Mutating a nanobody against a phosphopantetheine-binding protein

The target was a phosphopantetheine-binding protein from Terasakiella pusilla, possibly a single domain of it. The site was a helical surface flanked by loops, with hydrophobic side chains set among many acidic ones.

Target sequence: MTKQMTREEVTEFLFSKEWVPGVTLDESSLDKTFSEVGLDSLDLLNVIVEFEDELEIDIDINGEENISTLNNVIDLILRIQADPKIQQVG

Starting nanobody (VHH): QVQLQESGGGLVQAGGSLRLSCAASGNTSELPVMGWYRQAPGKEREFVAAIDRRGRTFYADSVKGRFTISRDNAKNTVYLQMNSLKPEDTAVYYCASYFRRYWGQGTQVTVSS

Computed backbone of the complex, before any changes:
């Protein structure tokens, strides 16, 4: 079983990468929308792919919840890693 | 540095097909996800399709079922097969990679009735 991440670890992972050059993410970014911090749909997919690789699970975001802030992404990652059975085929 | 080069754009009639290519060169080891955006004049750039290094594909609803993205990792090239083209698909198509750090110059796709 691969290591699970705490909320703090997920948050640090997001802050540790230079996702967009010149954009610094910190705790004040967590409640802002993706567009307010300069991230878009491809960036979300990249984040999801990075977490899938790290956690060795599949995350299907098609039809997922309203994902508009960094906190929403963190909540999604924490929920999926805690119950991989909610992964769906279609 | 990574450079992305699009090709395959052009003029096509509605209902027709085009295949776009995006060749990546330079230090390509950091390209786990590549994708396509498009931008019509006066509109914001919008997501079209993405493919990850595992071959998993993702599509905007507006192109699902008509466009197919694929990837040739040996050539560091991503393809966008566009079928059943509509005038609303008219745009400059941009290849983009890993968190939009690398962009191509764009290739014009024009769909006429």
């Amino acid at each position: 079983m691969t290591k699970q991440m705490t909320r703090e670890e997920v948050t640090e992972f997001l802050f540790s990468k230079e996702w967009v050059p010149g954009v610094t993410l910190d705790e004040s970014s967590l409640d802002k929308t993706f567009s307010e911090v300069g991230l878009d749909s491809l960036d979300l997919l990249n984040v999801i792919v990075e977490f899938e690789d790290e956690l060795e699970i599949d995350i299907d975001i098609n039809g997922e919840e309203n994902i508009s802030t960094l906190n929403n992404v963190i909540d999604l990652i924490l929920r999926i890693q805690a119950d991989p059975k909610i992964q769906q085929v279609g | 540095q990574v450079q992305l080069q699009e090709s395959g754009g052009g003029l096509v009639q509605a209902g027709g097909s085009l295949r776009l290519s995006c060749a990546a060169s330079g230090n390509t080891s950091e390209l786990p996800v590549m994708g396509w955006y498009r931008q019509a004049p006066g509109k914001e750039r919008e997501f079209v399709a993405a493919i990850d290094r595992r071959g998993r594909t993702f599509y905007a609803d507006s192109v699902k079922g008509r466009f197919t993205i694929s990837r040739d990792n040996a050539k560091n090239t991503v393809y966008l097969q566009m079928n059943s083209l509509k005038p609303e698909d008219t745009a400059v198509y941009y290849c983009a990679s890993y968190f939009r750090r690398y962009w191509g110059q764009g290739t014009q796709v024009t769909v006429s009735s």

All structures and binding effects here were predicted from modelled interfaces, and none was measured. Residues are numbered sequentially along each chain, without an antibody numbering scheme. Each mutant was built on the current lead, initially the starting nanobody, and compared with it.

1. The p.Arg56Met mutant was predicted to gain affinity. In the binder's CDR2, Arg56 had formed a salt bridge with target Glu52 and a hydrogen bond to the backbone of Ile59. Methionine gave up both and lay against the target's Asp60, Ile61 and Asn62. A flexible, nonpolar chain probably suited the surface around Ile61, even at the cost of a charge pair. This mutant became the current lead.

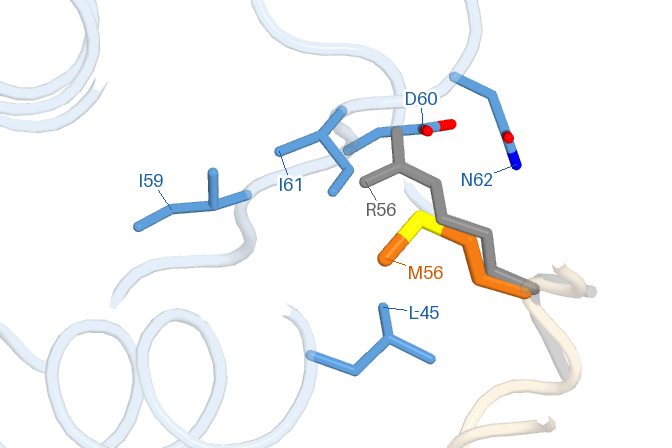
p.Arg56Met near target Ile59, Asp60, Ile61 and Asn62, with the old binder laid onto the new pose, the old side chain gray, the new one orange and target residues blue. Each close-up shows one of several predicted models, with close polar atoms joined by dashes; the description keeps to bonds found in a majority of the models.

2. The thing to know about p.Arg101Ser is that it left the predicted interaction about the same. Arg101 in CDR3 had hydrogen-bonded to the backbone of target Glu18 and rested on Pro21, whereas the short serine only grazed Pro21. These loop contacts apparently contributed little overall. The current lead stayed, with its arginine.

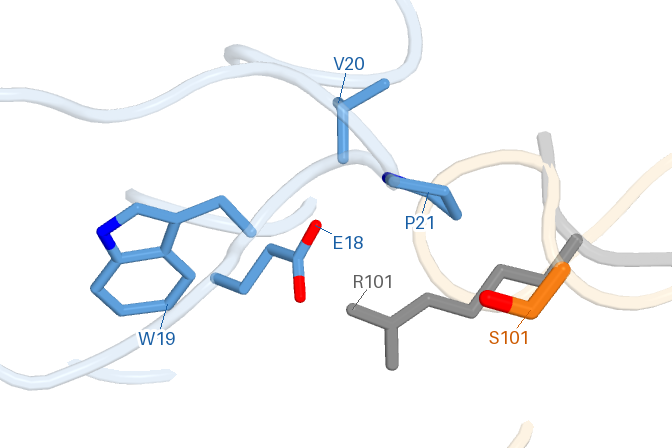
p.Arg101Ser beside the target loop from Glu18 to Pro21.

3. After p.Gly35Tyr, the binder was expected to hold the target far more loosely than the current lead did. Gly35 in CDR1 had only brushed target Leu42, and with tyrosine no reliable pose emerged. Glycine has no side chain, so its light contact may have marked space that needed to stay open. The mutation was dropped.

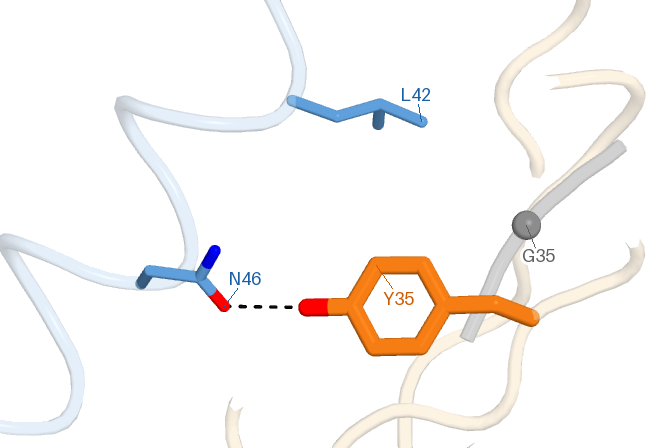
p.Gly35Tyr with target Leu42 and Asn46.

4. Predicted binding improved after p.Phe99Tyr. This CDR3 phenylalanine had touched target Trp19, Val20, Asp43, Asn46 and Val47. Tyrosine retained Trp19 and Asn46, left the others and reached Glu50, making a hydrogen bond there. Elsewhere, binder Phe47 gained contact with target Asp40 and Leu42, and binder Asp52 with Leu45. The hydroxyl plausibly anchored the ring to an acidic partner while preserving aromatic packing. This mutant became the current lead.

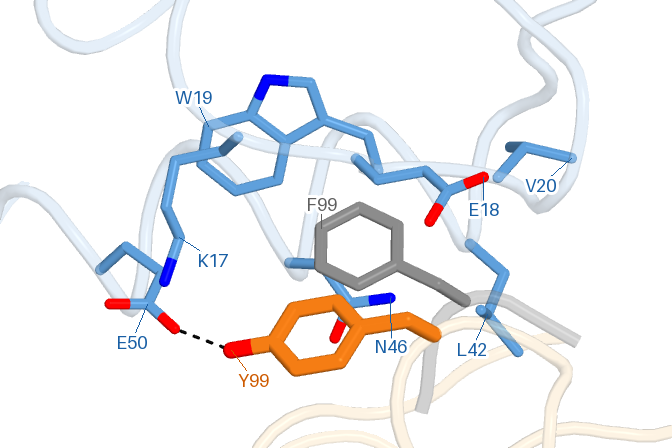
p.Phe99Tyr among target Trp19, Val20, Asn46 and Glu50.

5. With p.Pro32Ile + p.Arg54Leu on the binder, computed binding fell far below that of the current lead. Pro32 in CDR1 had rested on target Val49. Arg54 in CDR2 had formed salt bridges with target Glu52 and Asp58 and a hydrogen bond to the Ile59 backbone, none of which a leucine side chain could supply. Removing proline may also have loosened CDR1, but without a dependable pose or single mutants, the blame could not be divided. Neither mutation was kept.

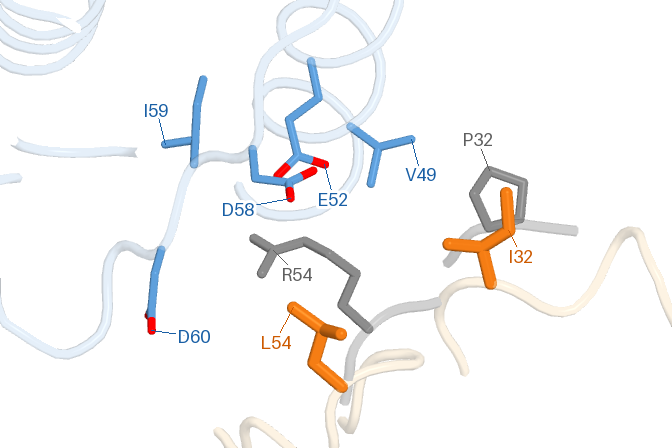
p.Pro32Ile + p.Arg54Leu with target Val49, Glu52, Asp58 and Ile59.

6. The p.Tyr98Glu mutant was classified as affinity-reducing in the prediction. Tyr98 in CDR3 had made no consistent contact with the target, and glutamate just skimmed target Asn46. Meanwhile, binder Arg101 lost its salt bridge and backbone hydrogen bond to target Glu18, and binder Phe47 came off Asp40. The cost may have been indirect, through a shift in CDR3, or electrostatic, from adding negative charge near an acidic surface. Tyrosine stayed.

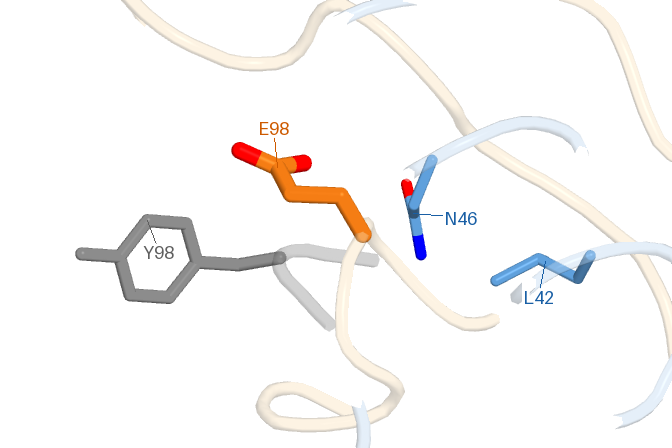
p.Tyr98Glu with target Leu42 and Asn46.

7. The p.Phe58Leu mutant roughly kept its predicted affinity. Phe58 in CDR2 had covered target Ser41, Leu44, Leu45 and Ile61, while leucine reached only Ser41 and Ile61. Binder Arg53 also lost a salt bridge to target Glu52, and binder Met56 its contact with Asn62. A smaller hydrophobic group seemed sufficient despite these losses, but it offered no advantage, and the current lead was unchanged.

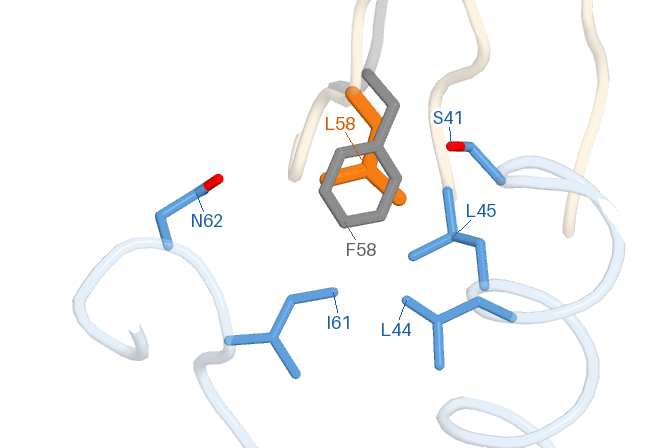
p.Phe58Leu facing target Ser41, Leu44, Leu45 and Ile61.

8. The point about p.Gly35Ser is that it greatly weakened the predicted interaction. In place of glycine's faint contact with target Leu42, there was no trustworthy pose. Serine is small, so the sheer bulk of tyrosine was unlikely to be the whole explanation in mutant 3. Either the space was very tight or the binder's backbone depended on glycine here. Gly35 was retained.

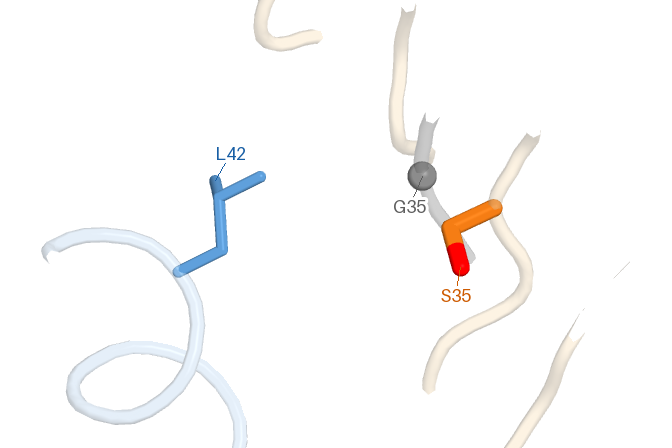
p.Gly35Ser next to target Leu42.

9. After p.Ala50Thr, the modelled binder held the target more tightly than the current lead did. Ala50 in CDR2 had touched only target Leu42, whereas threonine reached Ser41, Leu42 and Leu45. Its short, branched side chain probably filled a gap against the helix, offering both a methyl and a hydroxyl to a mixed surface. Binder Phe47 lost contact with target Leu42, and binder Phe58 with Leu44, but this mutant became the current lead.

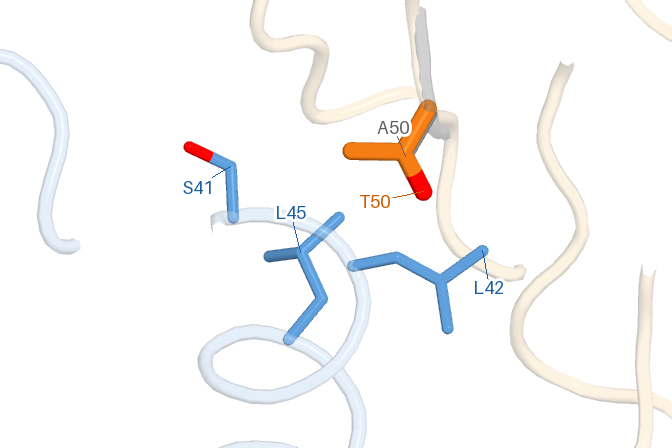
p.Ala50Thr against target Ser41, Leu42 and Leu45.

10. Predicted binding after p.Tyr98Glu, now made alongside Thr50, was reduced. Neither tyrosine nor glutamate kept a stable contact with the target. Binder Arg101 again lost its bonds to target Glu18, and this time left Pro21 too. That suggested an indirect effect on CDR3, although mutant 2 had shed Arg101 contacts at little cost, so the contacts did not fully explain the decline. The mutation was not adopted.

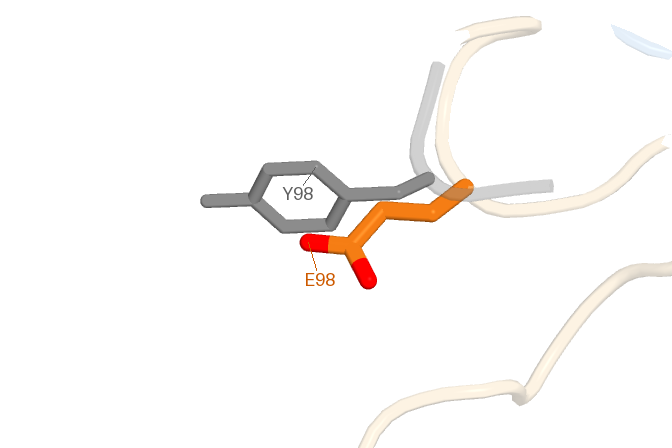
p.Tyr98Glu, with no target residue close enough to be drawn.

11. Placing p.Tyr99Arg on the binder sent computed binding sharply down. Tyrosine had packed against target Trp19 and Asn46 and hydrogen-bonded to Glu50. Arginine instead lay against target Lys17, bringing two positive charges together. Binder Arg100 also lost its hydrogen bond to the target's Gly38 backbone, and Arg101 its bonds to Glu18. Even on an acidic target, a positive charge could apparently meet an unsuitable neighbor. Tyr99 stayed.

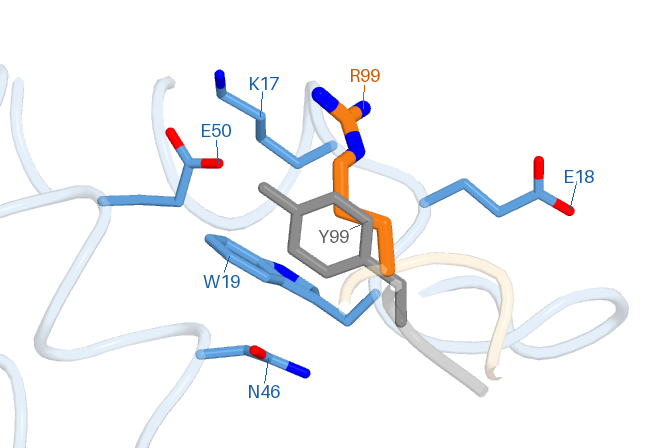
p.Tyr99Arg with target Lys17, Trp19, Asn46 and Glu50.

12. The p.Phe58Tyr mutant was classed as strongly affinity-reducing in the model. Phenylalanine had contacted target Ser41, Leu45 and Ile61, but tyrosine kept only Ser41. Since leucine had been tolerated, the likely difficulty was fitting a polar hydroxyl against a hydrophobic patch. The same added atom had helped at binder position 99, where it found a hydrogen-bonding partner. Phe58 was kept.

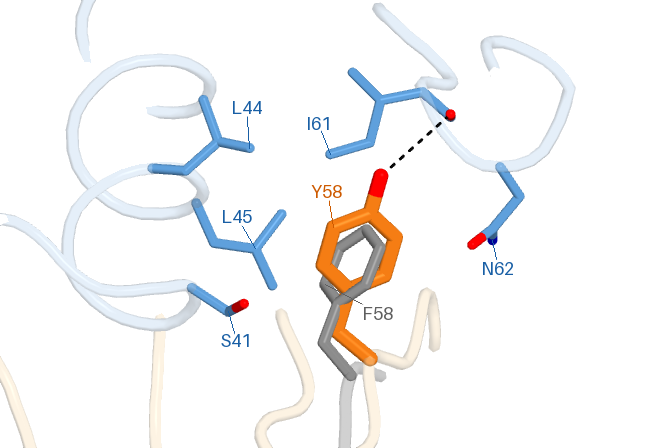
p.Phe58Tyr near target Ser41, Leu45 and Ile61.

13. The p.Val33Met mutant was predicted to lose a great deal of affinity. Val33 in CDR1 had nestled among target Leu42, Leu45, Asn46 and Val49, in the middle of the helical surface. Methionine yielded no convincing pose. It is also hydrophobic, so its greater length was the probable obstacle in a space that valine already filled. The current lead stood.

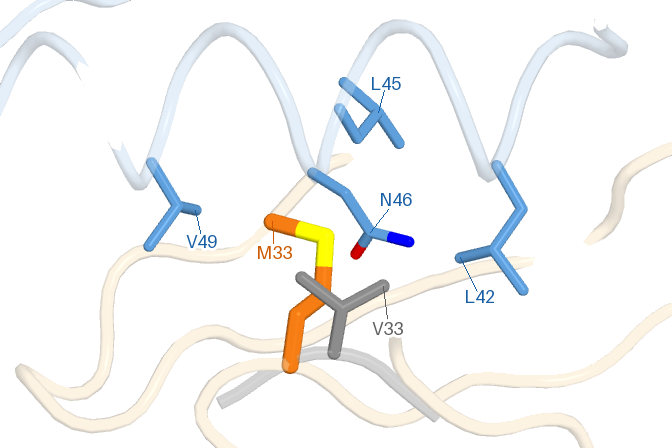
p.Val33Met with target Leu42, Leu45, Asn46 and Val49.

14. The thing to note about p.Thr50Leu + p.Phe58Ser is that it severely weakened the modelled interaction. Both CDR2 residues had touched target Ser41 and Leu45, with Thr50 also on Leu42 and Phe58 on Ile61. The double mutant could not be placed with confidence. Leucine may have crowded the helix, or serine may have left the hydrophobic patch uncovered, but the two effects were not separated. Both mutations were discarded.

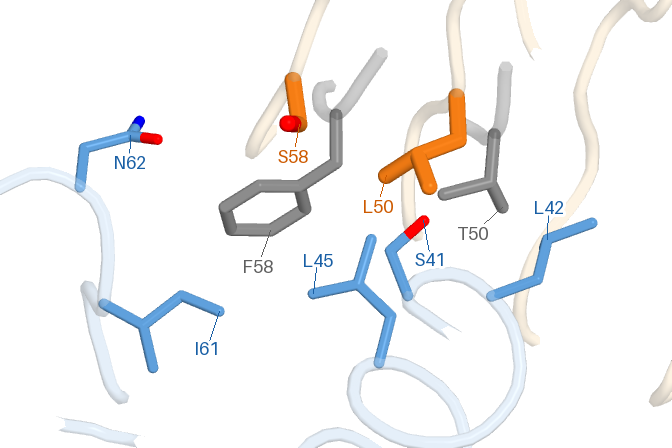
p.Thr50Leu + p.Phe58Ser with target Ser41, Leu42, Leu45 and Ile61.

15. After p.Val33Leu, the binder's predicted hold was far looser than that of the current lead. Valine's packing against target Leu42, Leu45, Asn46 and Val49 gave way to an uncertain pose. Leucine is only one carbon larger, but it branches farther from the backbone. Together with the methionine result, this suggested that size and shape mattered here beyond hydrophobicity. Val33 remained.

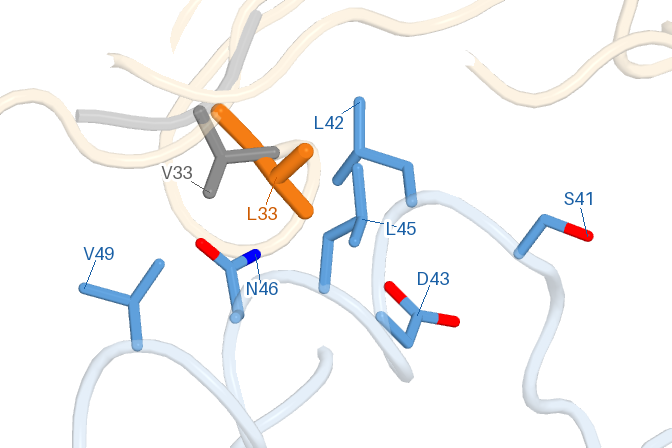
p.Val33Leu laid onto the earlier design's pose, near target Leu42, Leu45, Asn46 and Val49.

16. Computed binding after p.Gly35Leu was greatly reduced. Leucine might in principle have built on glycine's slight contact with target Leu42, but no credible pose resulted. Aromatic, small polar and aliphatic replacements had now fared alike, which pointed to a need for glycine itself. The mutation was rejected.

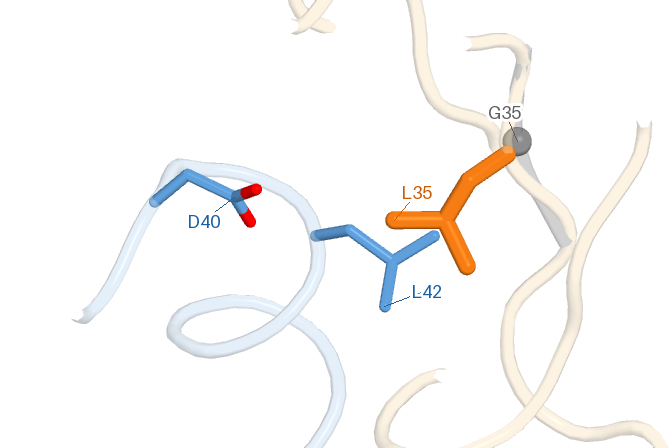
p.Gly35Leu laid onto the earlier design's pose, beside target Asp40 and Leu42.

17. With p.Tyr99Met on the binder, predicted binding was down against the current lead. Methionine touched target Trp19, Asn46 and Glu50, but could not reproduce tyrosine's hydrogen bond to Glu50, and binder Arg101 slipped off target Pro21. The loss was milder than with arginine. Nonpolar packing seemed to do part of the job, with the hydroxyl-bearing ring doing it better, so Tyr99 was retained.

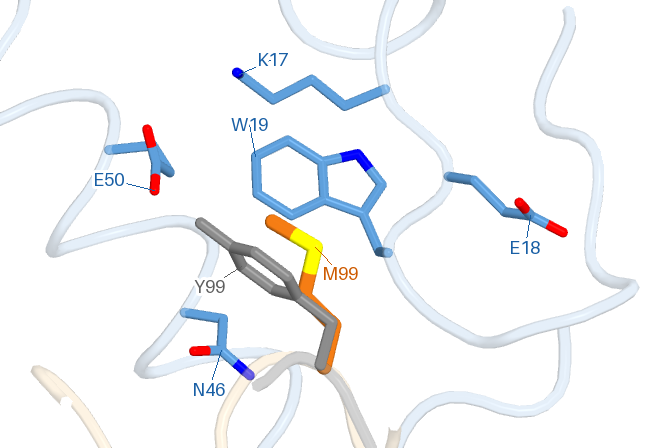
p.Tyr99Met among target Trp19, Asn46 and Glu50.

18. The p.Pro32Asp + p.Tyr98Glu mutant was classified as affinity-enhancing in the prediction. In CDR1, Asp32 kept proline's contact with target Val49, although it sat near the like charge of target Asp53. In CDR3, Glu98 packed against target Asn46, where tyrosine had made no lasting contact. Binder Tyr37 gained contact with target Leu42, while binder Arg101 lost Glu18 and Pro21. These changes did not readily explain the gain. Glu98 alone had been unfavorable twice and Asp32 was never tested alone, so the credit belonged to the pair. This mutant became the current lead.

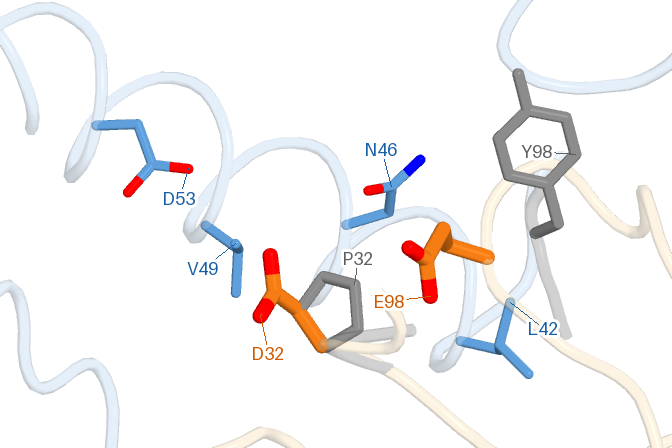
p.Pro32Asp + p.Tyr98Glu with target Leu42, Asn46, Val49 and Asp53.

The best design overall carried p.Pro32Asp + p.Ala50Thr + p.Arg56Met + p.Tyr98Glu + p.Phe99Tyr. It was predicted to bind far better than the starting nanobody, and its interface was modelled with confidence.

Final sequence: QVQLQESGGGLVQAGGSLRLSCAASGNTSELDVMGWYRQAPGKEREFVATIDRRGMTFYADSVKGRFTISRDNAKNTVYLQMNSLKPEDTAVYYCASEYRRYWGQGTQVTVSS

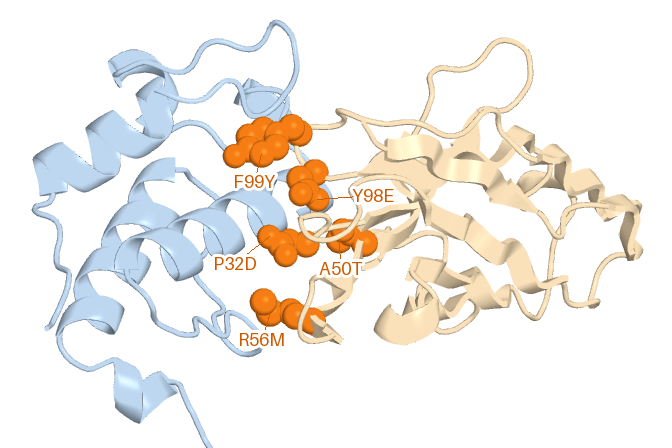
The whole final complex, with the target pale blue, the binder pale orange and side chains that differ from the start shown as orange spheres.

For this target, the predictions favored a close fit to the helical surface around Leu42, Leu45 and Val49. On the binder, that meant compact valine at 33, threonine at 50 and glycine at 35. Toward target Ile61, they favored nonpolar side chains: methionine at binder position 56, and phenylalanine or leucine at 58. At binder position 99 they preferred tyrosine, which could both pack against target Trp19 and hydrogen-bond to Glu50.

Polar contacts surrounded this core. Binder Arg53 and Arg54 paired with target Glu52, Arg53 also with Asp53, and Arg100 with Asp40 and Asp43, while framework Tyr37 hydrogen-bonded to Asp40. None of these binder residues was mutated alone, so their individual worth remained unknown. Binder Arg101 appeared dispensable, and the acidic residues at binder positions 32 and 98 were supported only as a pair.

The predictions argued against adding a side chain at binder position 35, lengthening the one at 33, putting tyrosine at 58, introducing Glu98 by itself, or placing arginine at 99, within reach of target Lys17.